# An antibody Fv against serine acetyltransferase

The target, serine acetyltransferase from Eubacteriales (possibly one domain of it): MQSSKTWKYTDKSGGGLTIYHGHGTVVNLYKAGKNLSVYQGVTIGNKGNGSRSEITPTIGDNVSICANATVIGGIKIGNNVVIGAGSVVTKDVPDNCVAYGNPAVLKKR

The starting antibody Fv: VH: EVQLVESGGGLVQPKGSLKLSCATSGFTFSDYYMHWVRQAPGKDLEWVARINSKASGSATYYAASVKDRITISRDDSQSMLYLEMNSLRSEDTAMYYCVRDGGKSPSGFFEFWGQGTTLTVSS VL: EIQMTQTTSSLSASLGDRVTISCRASQDIFEFLNWYQQQPDGAVKLLIYYADDLASGVPSRFSGSGSGTDYSLTITNLEQEDIATYFCQQGGVTGYTFGGGTKLEIK

Predicted structure:
């Protein structure tokens, strides 16, 4: 089911981006690796003032950002990371972690 | 002790309306996301609706099967959750559970369940 | 939507046994898999959340495991009060969906 979308990209995606039911999803990131999956209602965006690399998320390979999650700021999301539905992530997430909740807590995969 | 007590079930005619209530105690109700989950006789559990915490603007979400016929609401001053159902159909016959989300944000799991109240829609 | 499948609808076992109940998701659910116990009277209790985390007050003879699409609930030293129906559920990716349940009976 596809409906009207708000969609804003950077051109630094590494390929394989998949949008699941992208209604209400906003993607404003500095850089992404391969195989980024993003669900509906997701906000990926900048926070504060500064250069794009300082205020906008950088995301690694094989990351899934589940429905209605929020990823904000000049943070680094590592490889093989899952952001659980409805989570609010405002701090770095290391490789091979699941982040969930608000504020987000981390669980190693 | 967390308690969730549903009431307001009963026998209703097709196309009728009913409002279910859930009285809560033992936690700060306004801090939690709340749900309704139902189970028709001999069938699977089915999520019906969610209402977010007061801090998250009490936003509401509905299963596609019930959209436009059902309204979830909360009264934070009285620690009450409600489900108003209109245009009732035979497939709405079920046990209805009041459910507290596992966290003060959506956790993806249902931590506390009421005992349930039964709605029967006659044919 | 994400479909949750419990292919075994009922299971009989003896007191003291170890039993395993399986659940499969139609796609990767990233260990956001929960287990519930429903008593014959309809009362429902959370047992396991996030695949392997034990809910408060649940005996340690219950455990969960799995990843990707395949998950299991294990009960050891089966007791009389374990007569119930067990449901898996996901809610960590998109939507909220339950498996069809596995009814456990004691011989």
């Amino acid at each position: 089911m596809q409906s009207s979308k708000t969609w804003k990209y950077t051109d630094k995606s590494g390929g394989g981006l998949t949008i699941y039911h992208g209604h209400g999803t906003v993607v404003n990131l500095y850089k992404a690796g391969k195989n980024l999956s993003v669900y509906q209602g997701v906000t990926i965006g900048n926070k504060g003032n500064g250069s794009r690399s300082e205020i906008t998320p950088t995301i690694g390979d094989n990351v899934s950002i589940c429905a209605n999650a929020t990823v904000i700021g000049g943070i680094k999301i590592g490889n093989n990371v899952v952001i659980g539905a409805g989570s609010v992530v405002t701090k770095d997430v290391p490789d091979n972690c699941v982040a969930y909740g608000n504020p987000a807590v981390l669980k190693k995969r | 002790e967390v308690q969730l007590v549903e009431s307001g079930g009963g026998l209703v005619q097709p196309k009728g309306s009913l409002k279910l209530s859930c009285a809560t105690s033992g936690f700060t109700f306004s801090d939690y996301y709340m749900h309704w989950v139902r189970q028709a006789p001999g069938k699977d559990l089915e999520w019906v609706a969610r209402i977010n915490s007061k801090a998250s603007g009490s936003a509401t979400y509905y299963a596609a099967s019930v959209k436009d016929r059902i309204t979830i609401s909360r009264d934070d001053s009285q620690s009450m959750l409600y489900l108003e159902m209109n245009s009732l159909r035979s497939e709405d016959t079920a046990m209805y559970y009041c459910v507290r989300d596992g966290g003060k944000s959506p956790s993806g799991f249902f931590e506390f369940w009421g005992q349930g109240t039964t709605l029967t829609v006659s044919s | 939507e994400i479909q949750m499948t419990q292919t075994t609808s009922s299971l009989s076992a003896s007191l003291g046994d170890r039993v395993t109940i399986s659940c499969r998701a139609s796609q990767d659910i990233f260990e956001f898999l929960n287990w519930y116990q429903q008593q014959p009277d309809g009362a429902v209790k959370l047992l396991i959340y996030y695949a392997d985390d034990l809910a408060s007050g649940v005996p340690s003879r219950f455990s969960g495991s799995g990843s990707g699409t395949d998950y299991s609930l294990t009960i050891t030293n089966l007791e009389q009060e374990d007569i119930a129906t067990y449901f898996c559920q996901q809610g960590g990716v998109t939507g909220y969906t339950f498996g069809g349940g596995t009814k456990l009976e004691i011989k």

The site combined strands, carrying Val82, Gly84, Val98, Tyr100 and Lys107, with loops carrying Tyr39, Cys66, Ala85 and Asn102. Binder residues are marked HC (heavy chain) or LC (light chain), and unmarked residues are the target's. Numbering is sequential along each chain.

All structures and binding outcomes here were computed, not measured. Each variant was built on, and compared with, the best design so far, called the template.

## LC CDR3 and its neighbours

The first variant was HC Ser105Tyr + LC Val93Ile. The serine had hydrogen-bonded to the Asn102 backbone, while the valine lay against Tyr39 and Cys66 and made a backbone hydrogen bond with Ala67. Given these swaps, the model expected much weaker binding. No reliable pose emerged, and either larger side chain may have crowded a close contact.

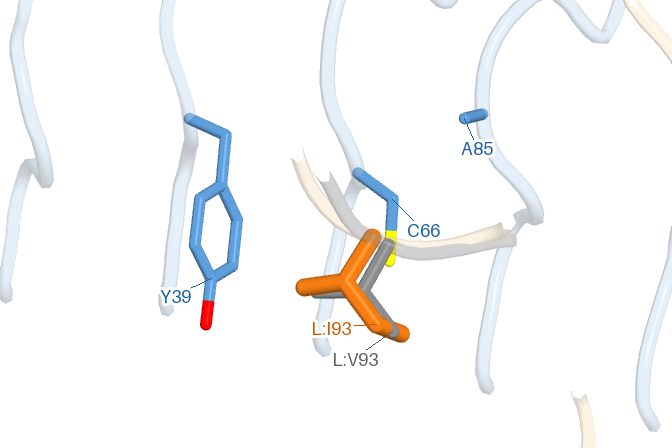
LC Val93Ile near Tyr39, Cys66 and Ala85, with the old side chain gray, the new one orange and target residues blue, as throughout. Only one of the repeated predictions is pictured each time, with dashes for its possible hydrogen bonds; the discussion ignores those that don't recur across predictions.

LC Glu31Tyr + LC Gly92Leu replaced a salt bridge partner of Arg109 and a glycine whose backbone hydrogen-bonded to that of Ala85. The pair sharply lowered predicted affinity and left the pose uncertain. Tyrosine cannot form the salt bridge, and leucine may not fit where two backbones meet.

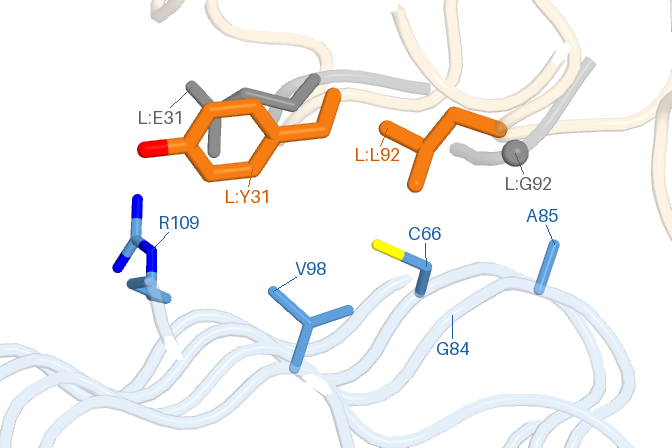
LC Glu31Tyr + LC Gly92Leu overlaid on the template's pose, with Cys66, Ala85 and Arg109.

LC Tyr50Phe + LC Gly92Asp changed the same glycine and a CDR2 tyrosine that rested on Tyr100 and made a backbone hydrogen bond with Lys107. The predicted change in binding was a large decrease. The model could not place the binder confidently. Phenylalanine removes only a hydroxyl, making the aspartate the likelier cause.

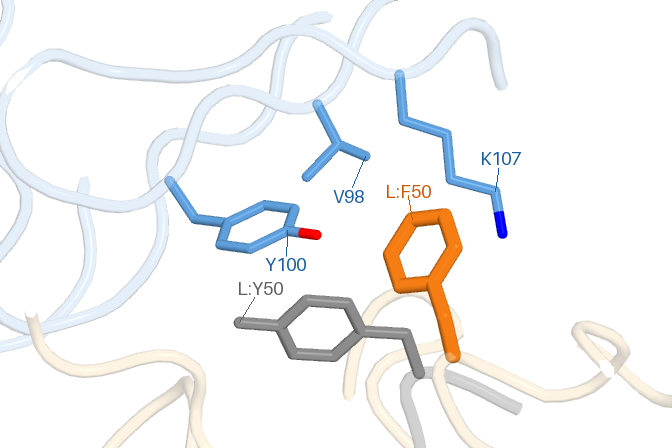
LC Tyr50Phe beside Val98, Tyr100 and Lys107.

LC Tyr50Pro + LC Gly92Ile revisited those contacts with Tyr100, Lys107 and Ala85. Binding was expected to be greatly diminished, and again no pose was dependable. Proline could have distorted CDR2, and branched isoleucine could have obstructed the approach to Ala85.

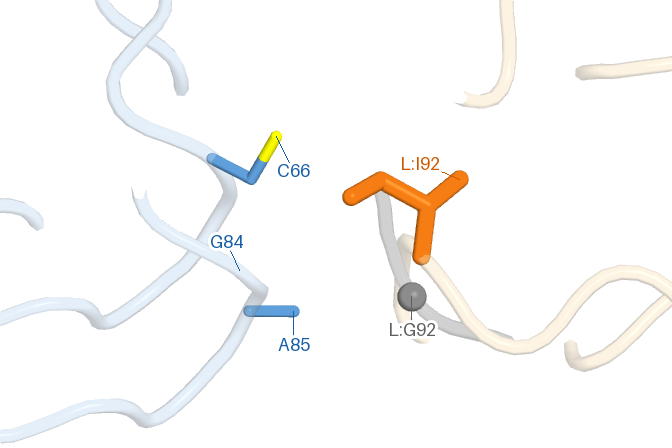
LC Gly92Ile overlaid on the template's pose, with Cys66, Gly84 and Ala85.

LC Phe32Tyr + LC Gly92Lys paired another swap opposite Ala85 with one at the CDR1 ring covering Gly84 and Val98. This cut predicted affinity severely, with no trustworthy pose. The added hydroxyl may have suited that nonpolar patch poorly. Still, hydrophobic, acidic and basic replacements of LC Gly92 had all fared alike, suggesting no room for a side chain, although none was tested alone.

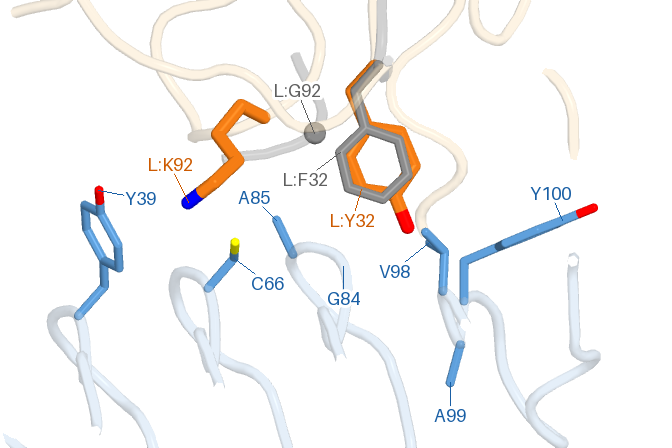
LC Phe32Tyr + LC Gly92Lys overlaid on the template's pose, with Gly84, Ala85 and Val98.

## LC CDR2 beside Tyr100 and Lys107

LC Tyr50Leu + LC Asp52Gly altered the ring on Tyr100 and one of two aspartates salt-bridged to Lys107. The predicted change was an increase in binding, and this variant became the template.

The leucine lay against both Tyr100 and Lys107, while the glycine made no lasting contact. Elsewhere, HC Ser56 gained a hydrogen bond to Asn102, HC Lys104 met Val105, and HC Ser105 now bonded to Asn102 backbone to backbone. Leucine plausibly suited the tyrosine ring and the lysine's hydrocarbon stem, with LC Asp53 still supplying a countercharge. Neither swap could be credited separately.

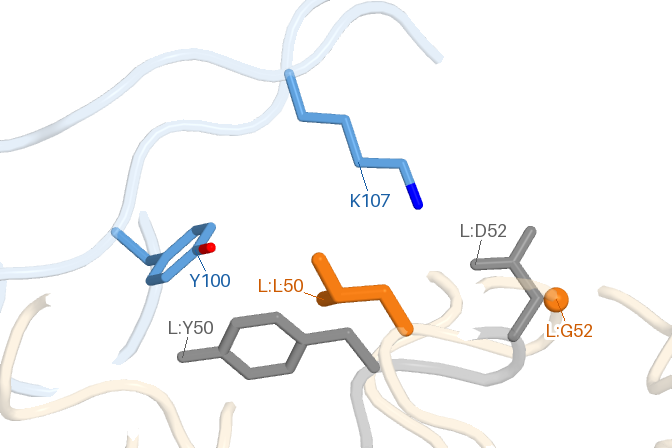
LC Tyr50Leu + LC Asp52Gly beside Tyr100 and Lys107.

## HC CDR3 and the LC contacts around Gly84

HC Lys104Phe + HC Pro106Tyr changed two CDR3 residues. The lysine had touched Val105, while the proline sat against Gly86 and Gly101 and made a backbone hydrogen bond with Gly101. The model expected far poorer binding.

The phenylalanine found no stable partner, and the tyrosine lay on Ala85 and Gly86, without the Gly101 bond. HC Ser105 reverted to its earlier bond with Asn102, HC Ser56 lost Asn102, and HC Ser107 left Tyr100. The bulky rings probably unseated the loop.

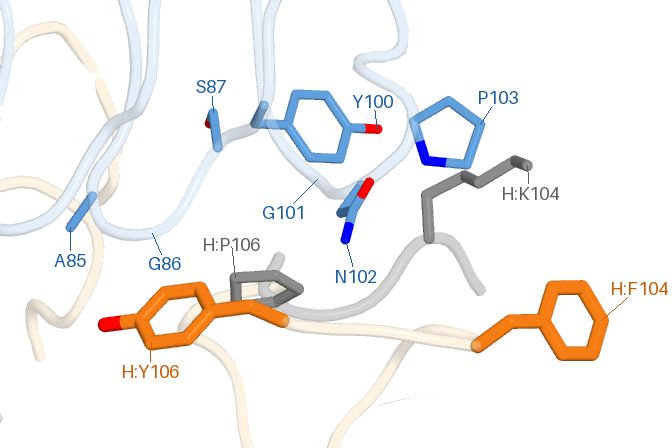
HC Lys104Phe + HC Pro106Tyr near Ala85, Gly86, Gly101 and Asn102.

HC Pro106Gln + LC Phe30Asp replaced that proline on Gly86 and Gly101, along with a ring covering Ser64, Cys66 and Val82. Predicted affinity fell steeply, and no convincing pose was found. Glutamine may have loosened the loop, while aspartate would put a charge against a largely nonpolar patch.

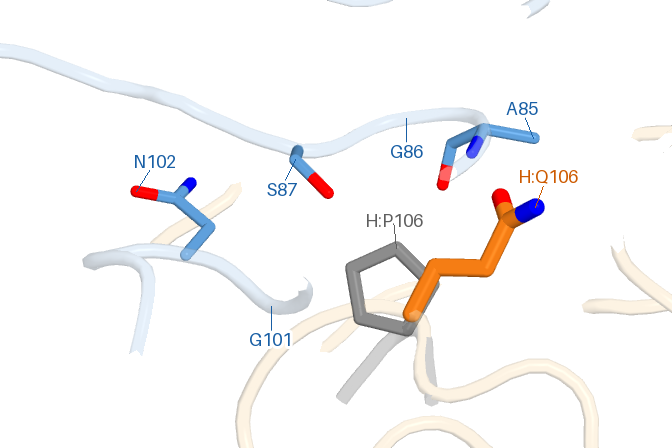
HC Pro106Gln overlaid on the template's pose, with Gly86, Gly101 and Asn102.

In LC Phe32Gly + LC Gly91Ala, the old ring had covered Val82, Gly84 and Val98, while the old glycine only grazed Ala85. The computed result was a large loss of binding, with the pose unresolved. Removing the ring likely left that patch bare, though the added methyl may also have mattered.

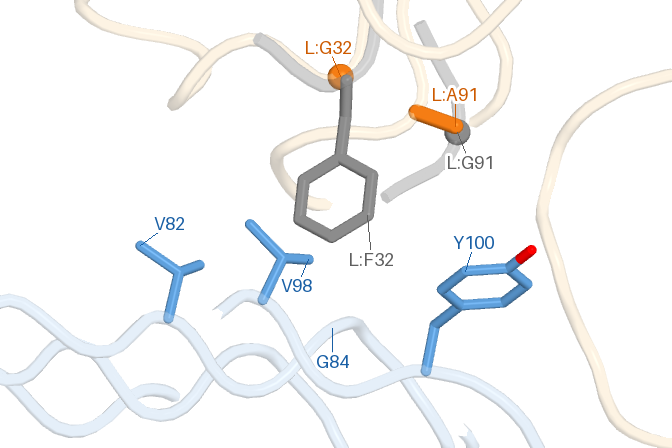
LC Phe32Gly + LC Gly91Ala overlaid on the template's pose, with Val82, Gly84 and Val98.

HC Lys104Ser + LC Phe30Leu shrank the lysine on Val105 and the ring on Ser64, Cys66 and Val82. The model expected improved binding, and both swaps entered the template.

The serine kept Val105 and added a hydrogen bond to the Pro103 backbone. The leucine kept Ser64 and Val82 but not Cys66. HC Phe109 came against Tyr100, while LC Gln27 lost its hydrogen bond to Tyr39. A short polar side chain may have let HC CDR3 settle closer, while leucine preserved the nonpolar cover on Val82.

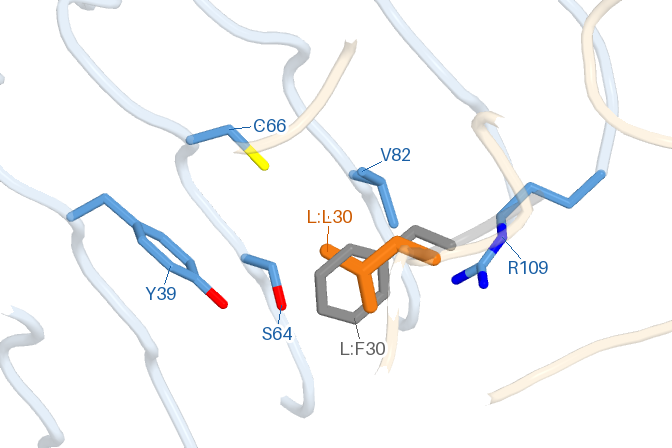
LC Phe30Leu beside Ser64, Cys66 and Val82.

HC Ser104Thr + LC Gly91Ile enlarged the serine touching Pro103 and Val105 and the glycine skimming Ala85. This markedly lowered predicted affinity and gave no credible pose. Threonine retains a hydroxyl, so the much larger isoleucine seemed the likelier obstacle, though either branch might have clashed.

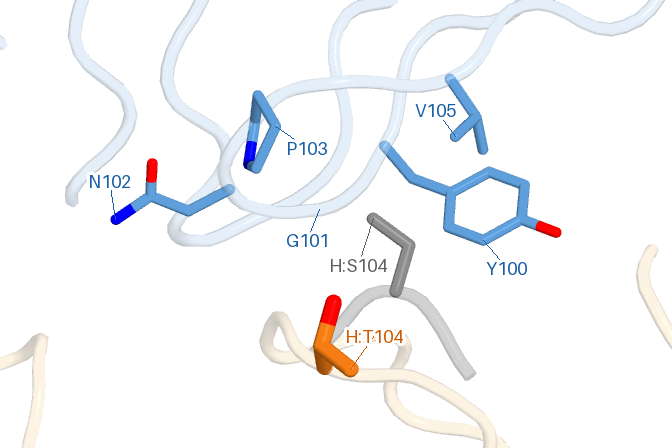
HC Ser104Thr overlaid on the template's pose, with Asn102, Pro103 and Val105.

LC Leu30Tyr + LC Asp53Asn changed the leucine on Ser64 and Val82 and the remaining salt bridge to Lys107. The predicted change in binding was a decrease.

The tyrosine touched Tyr39, Ser64, Cys66 and Val82 and hydrogen-bonded to Tyr39, as LC Gln27 did once more. The neutral asparagine hardly reached Lys107. Losing the charge pair may have outweighed the added contacts.

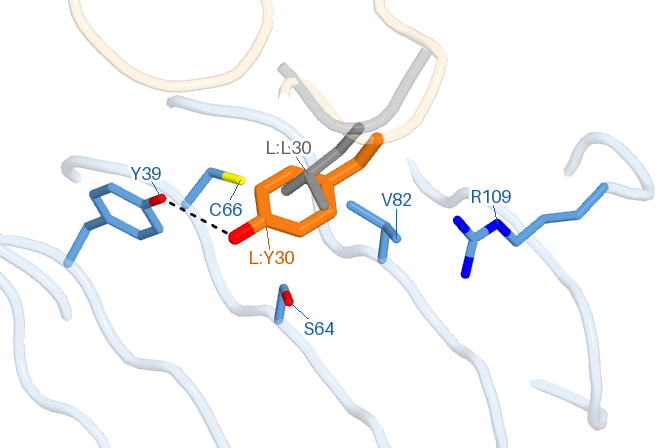
LC Leu30Tyr beside Tyr39, Ser64, Cys66 and Val82.

HC Ser105His + LC Phe32Ser replaced the serine backbone-bonded to Asn102 and the ring over Val82, Gly84 and Val98. Binding was expected to be much weaker, and the binder had no well-defined placement. Histidine, like tyrosine earlier, may have been too bulky beside Asn102, and serine could hardly replace the ring's nonpolar surface.

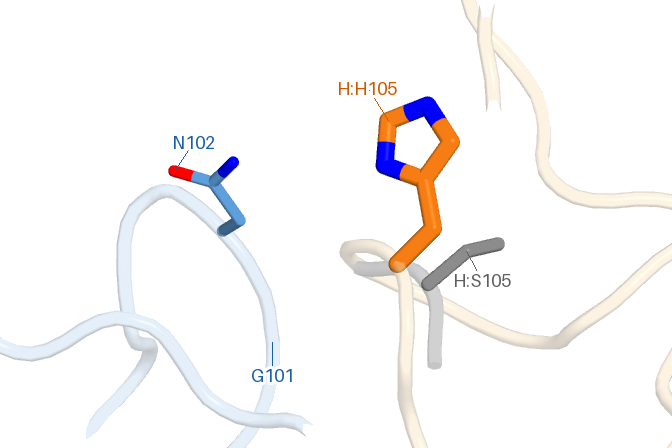
HC Ser105His beside Gly101 and Asn102.

## Around Tyr100 and Gly101

HC Phe109Leu + LC Leu50Ile altered two residues resting on Tyr100, the second also touching Lys107. Together they greatly reduced predicted affinity.

The isoleucine kept both partners, but HC Leu109 had no persistent contact. HC Ser104 left Val105, and the backbone pairing with Gly101 and Asn102 gave way to other hydrogen bonds from HC Ser104 and HC Ser105 to Asn102. The lost ring may have braced HC CDR3, though the isoleucine's shape could also have shifted it.

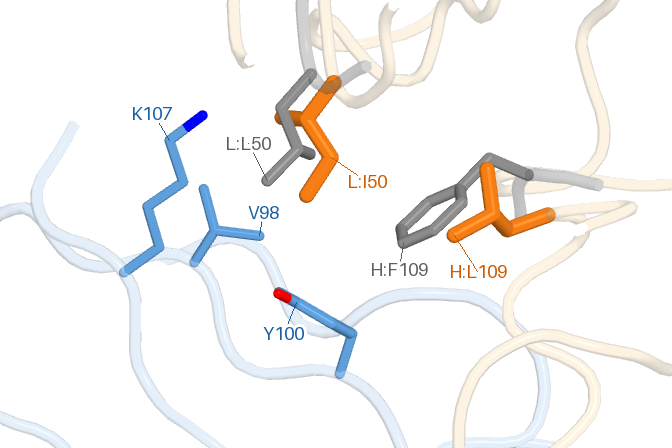
HC Phe109Leu + LC Leu50Ile beside Val98, Tyr100 and Lys107.

HC Pro106Trp + LC Leu30Phe placed aromatic rings where proline had met Gly86 and Gly101 and leucine had met Ser64 and Val82. The computed change was a large decrease in binding.

The tryptophan lay on Asn68, Ala85 and Gly86, away from Gly101. The HC lost its Ser104 contact with Val105, its Ser105 backbone bond with Asn102 and its Phe109 contact with Tyr100. The restored phenylalanine regained Cys66, and LC Gln27 and LC Leu50 gained hydrogen bonds to Tyr39 and Lys107. Since earlier templates had carried that phenylalanine, tryptophan displacing the loop was the likelier explanation.

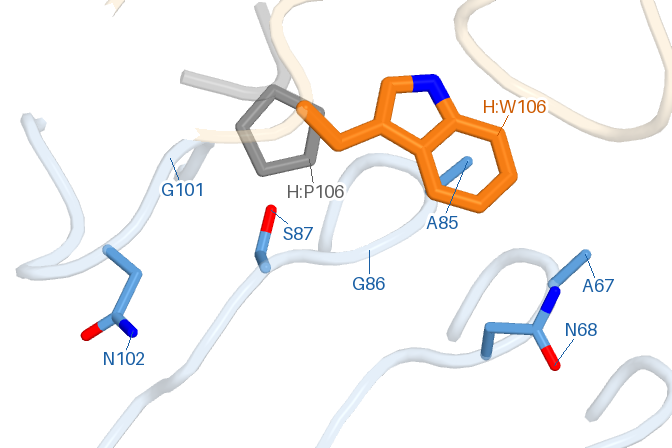
HC Pro106Trp near Asn68, Ala85, Gly86 and Gly101.

## The whole interface

The best design carried HC Lys104Ser + LC Phe30Leu + LC Tyr50Leu + LC Asp52Gly. It was predicted to bind far better than the start, with moderate confidence in its interface.

Its sequence: VH: EVQLVESGGGLVQPKGSLKLSCATSGFTFSDYYMHWVRQAPGKDLEWVARINSKASGSATYYAASVKDRITISRDDSQSMLYLEMNSLRSEDTAMYYCVRDGGSSPSGFFEFWGQGTTLTVSS VL: EIQMTQTTSSLSASLGDRVTISCRASQDILEFLNWYQQQPDGAVKLLIYLAGDLASGVPSRFSGSGSGTDYSLTITNLEQEDIATYFCQQGGVTGYTFGGGTKLEIK

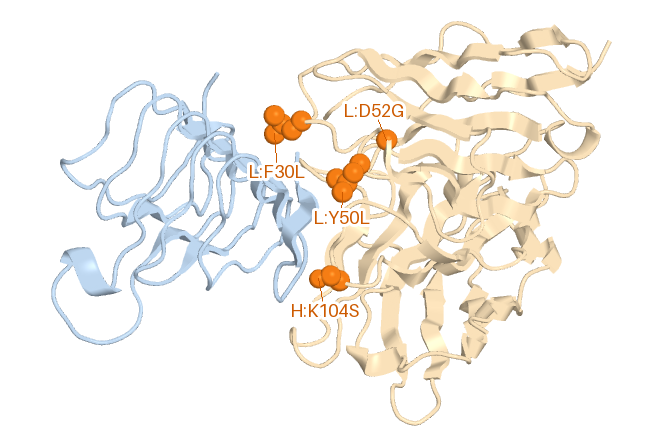
The final complex, with the target pale blue, the binder pale orange and side chains that differ from the start as orange spheres.

Because swaps always came in pairs, each position's preference remained an inference. The predictions favored close backbone pairing: LC Gly92 with Ala85, LC Val93 with Ala67, HC Ser105 with Asn102 and HC Pro106 with Gly101. They favored compact residues there, along with glycine at LC 91 and a small hydrogen-bonding serine at HC 104.

On the strands, they favored nonpolar cover: phenylalanine at LC 32 over Gly84 and Val98, leucine at LC 30 on Val82, and leucine at LC 50 with phenylalanine at HC 109 on Tyr100. One acidic partner for Lys107, LC Asp53, appeared sufficient.

They argued against side chains at LC 91 and 92, bulky rings at HC 104 to 106, a charge at LC 30, replacing LC Phe32, and neutralizing the last salt bridge to Lys107.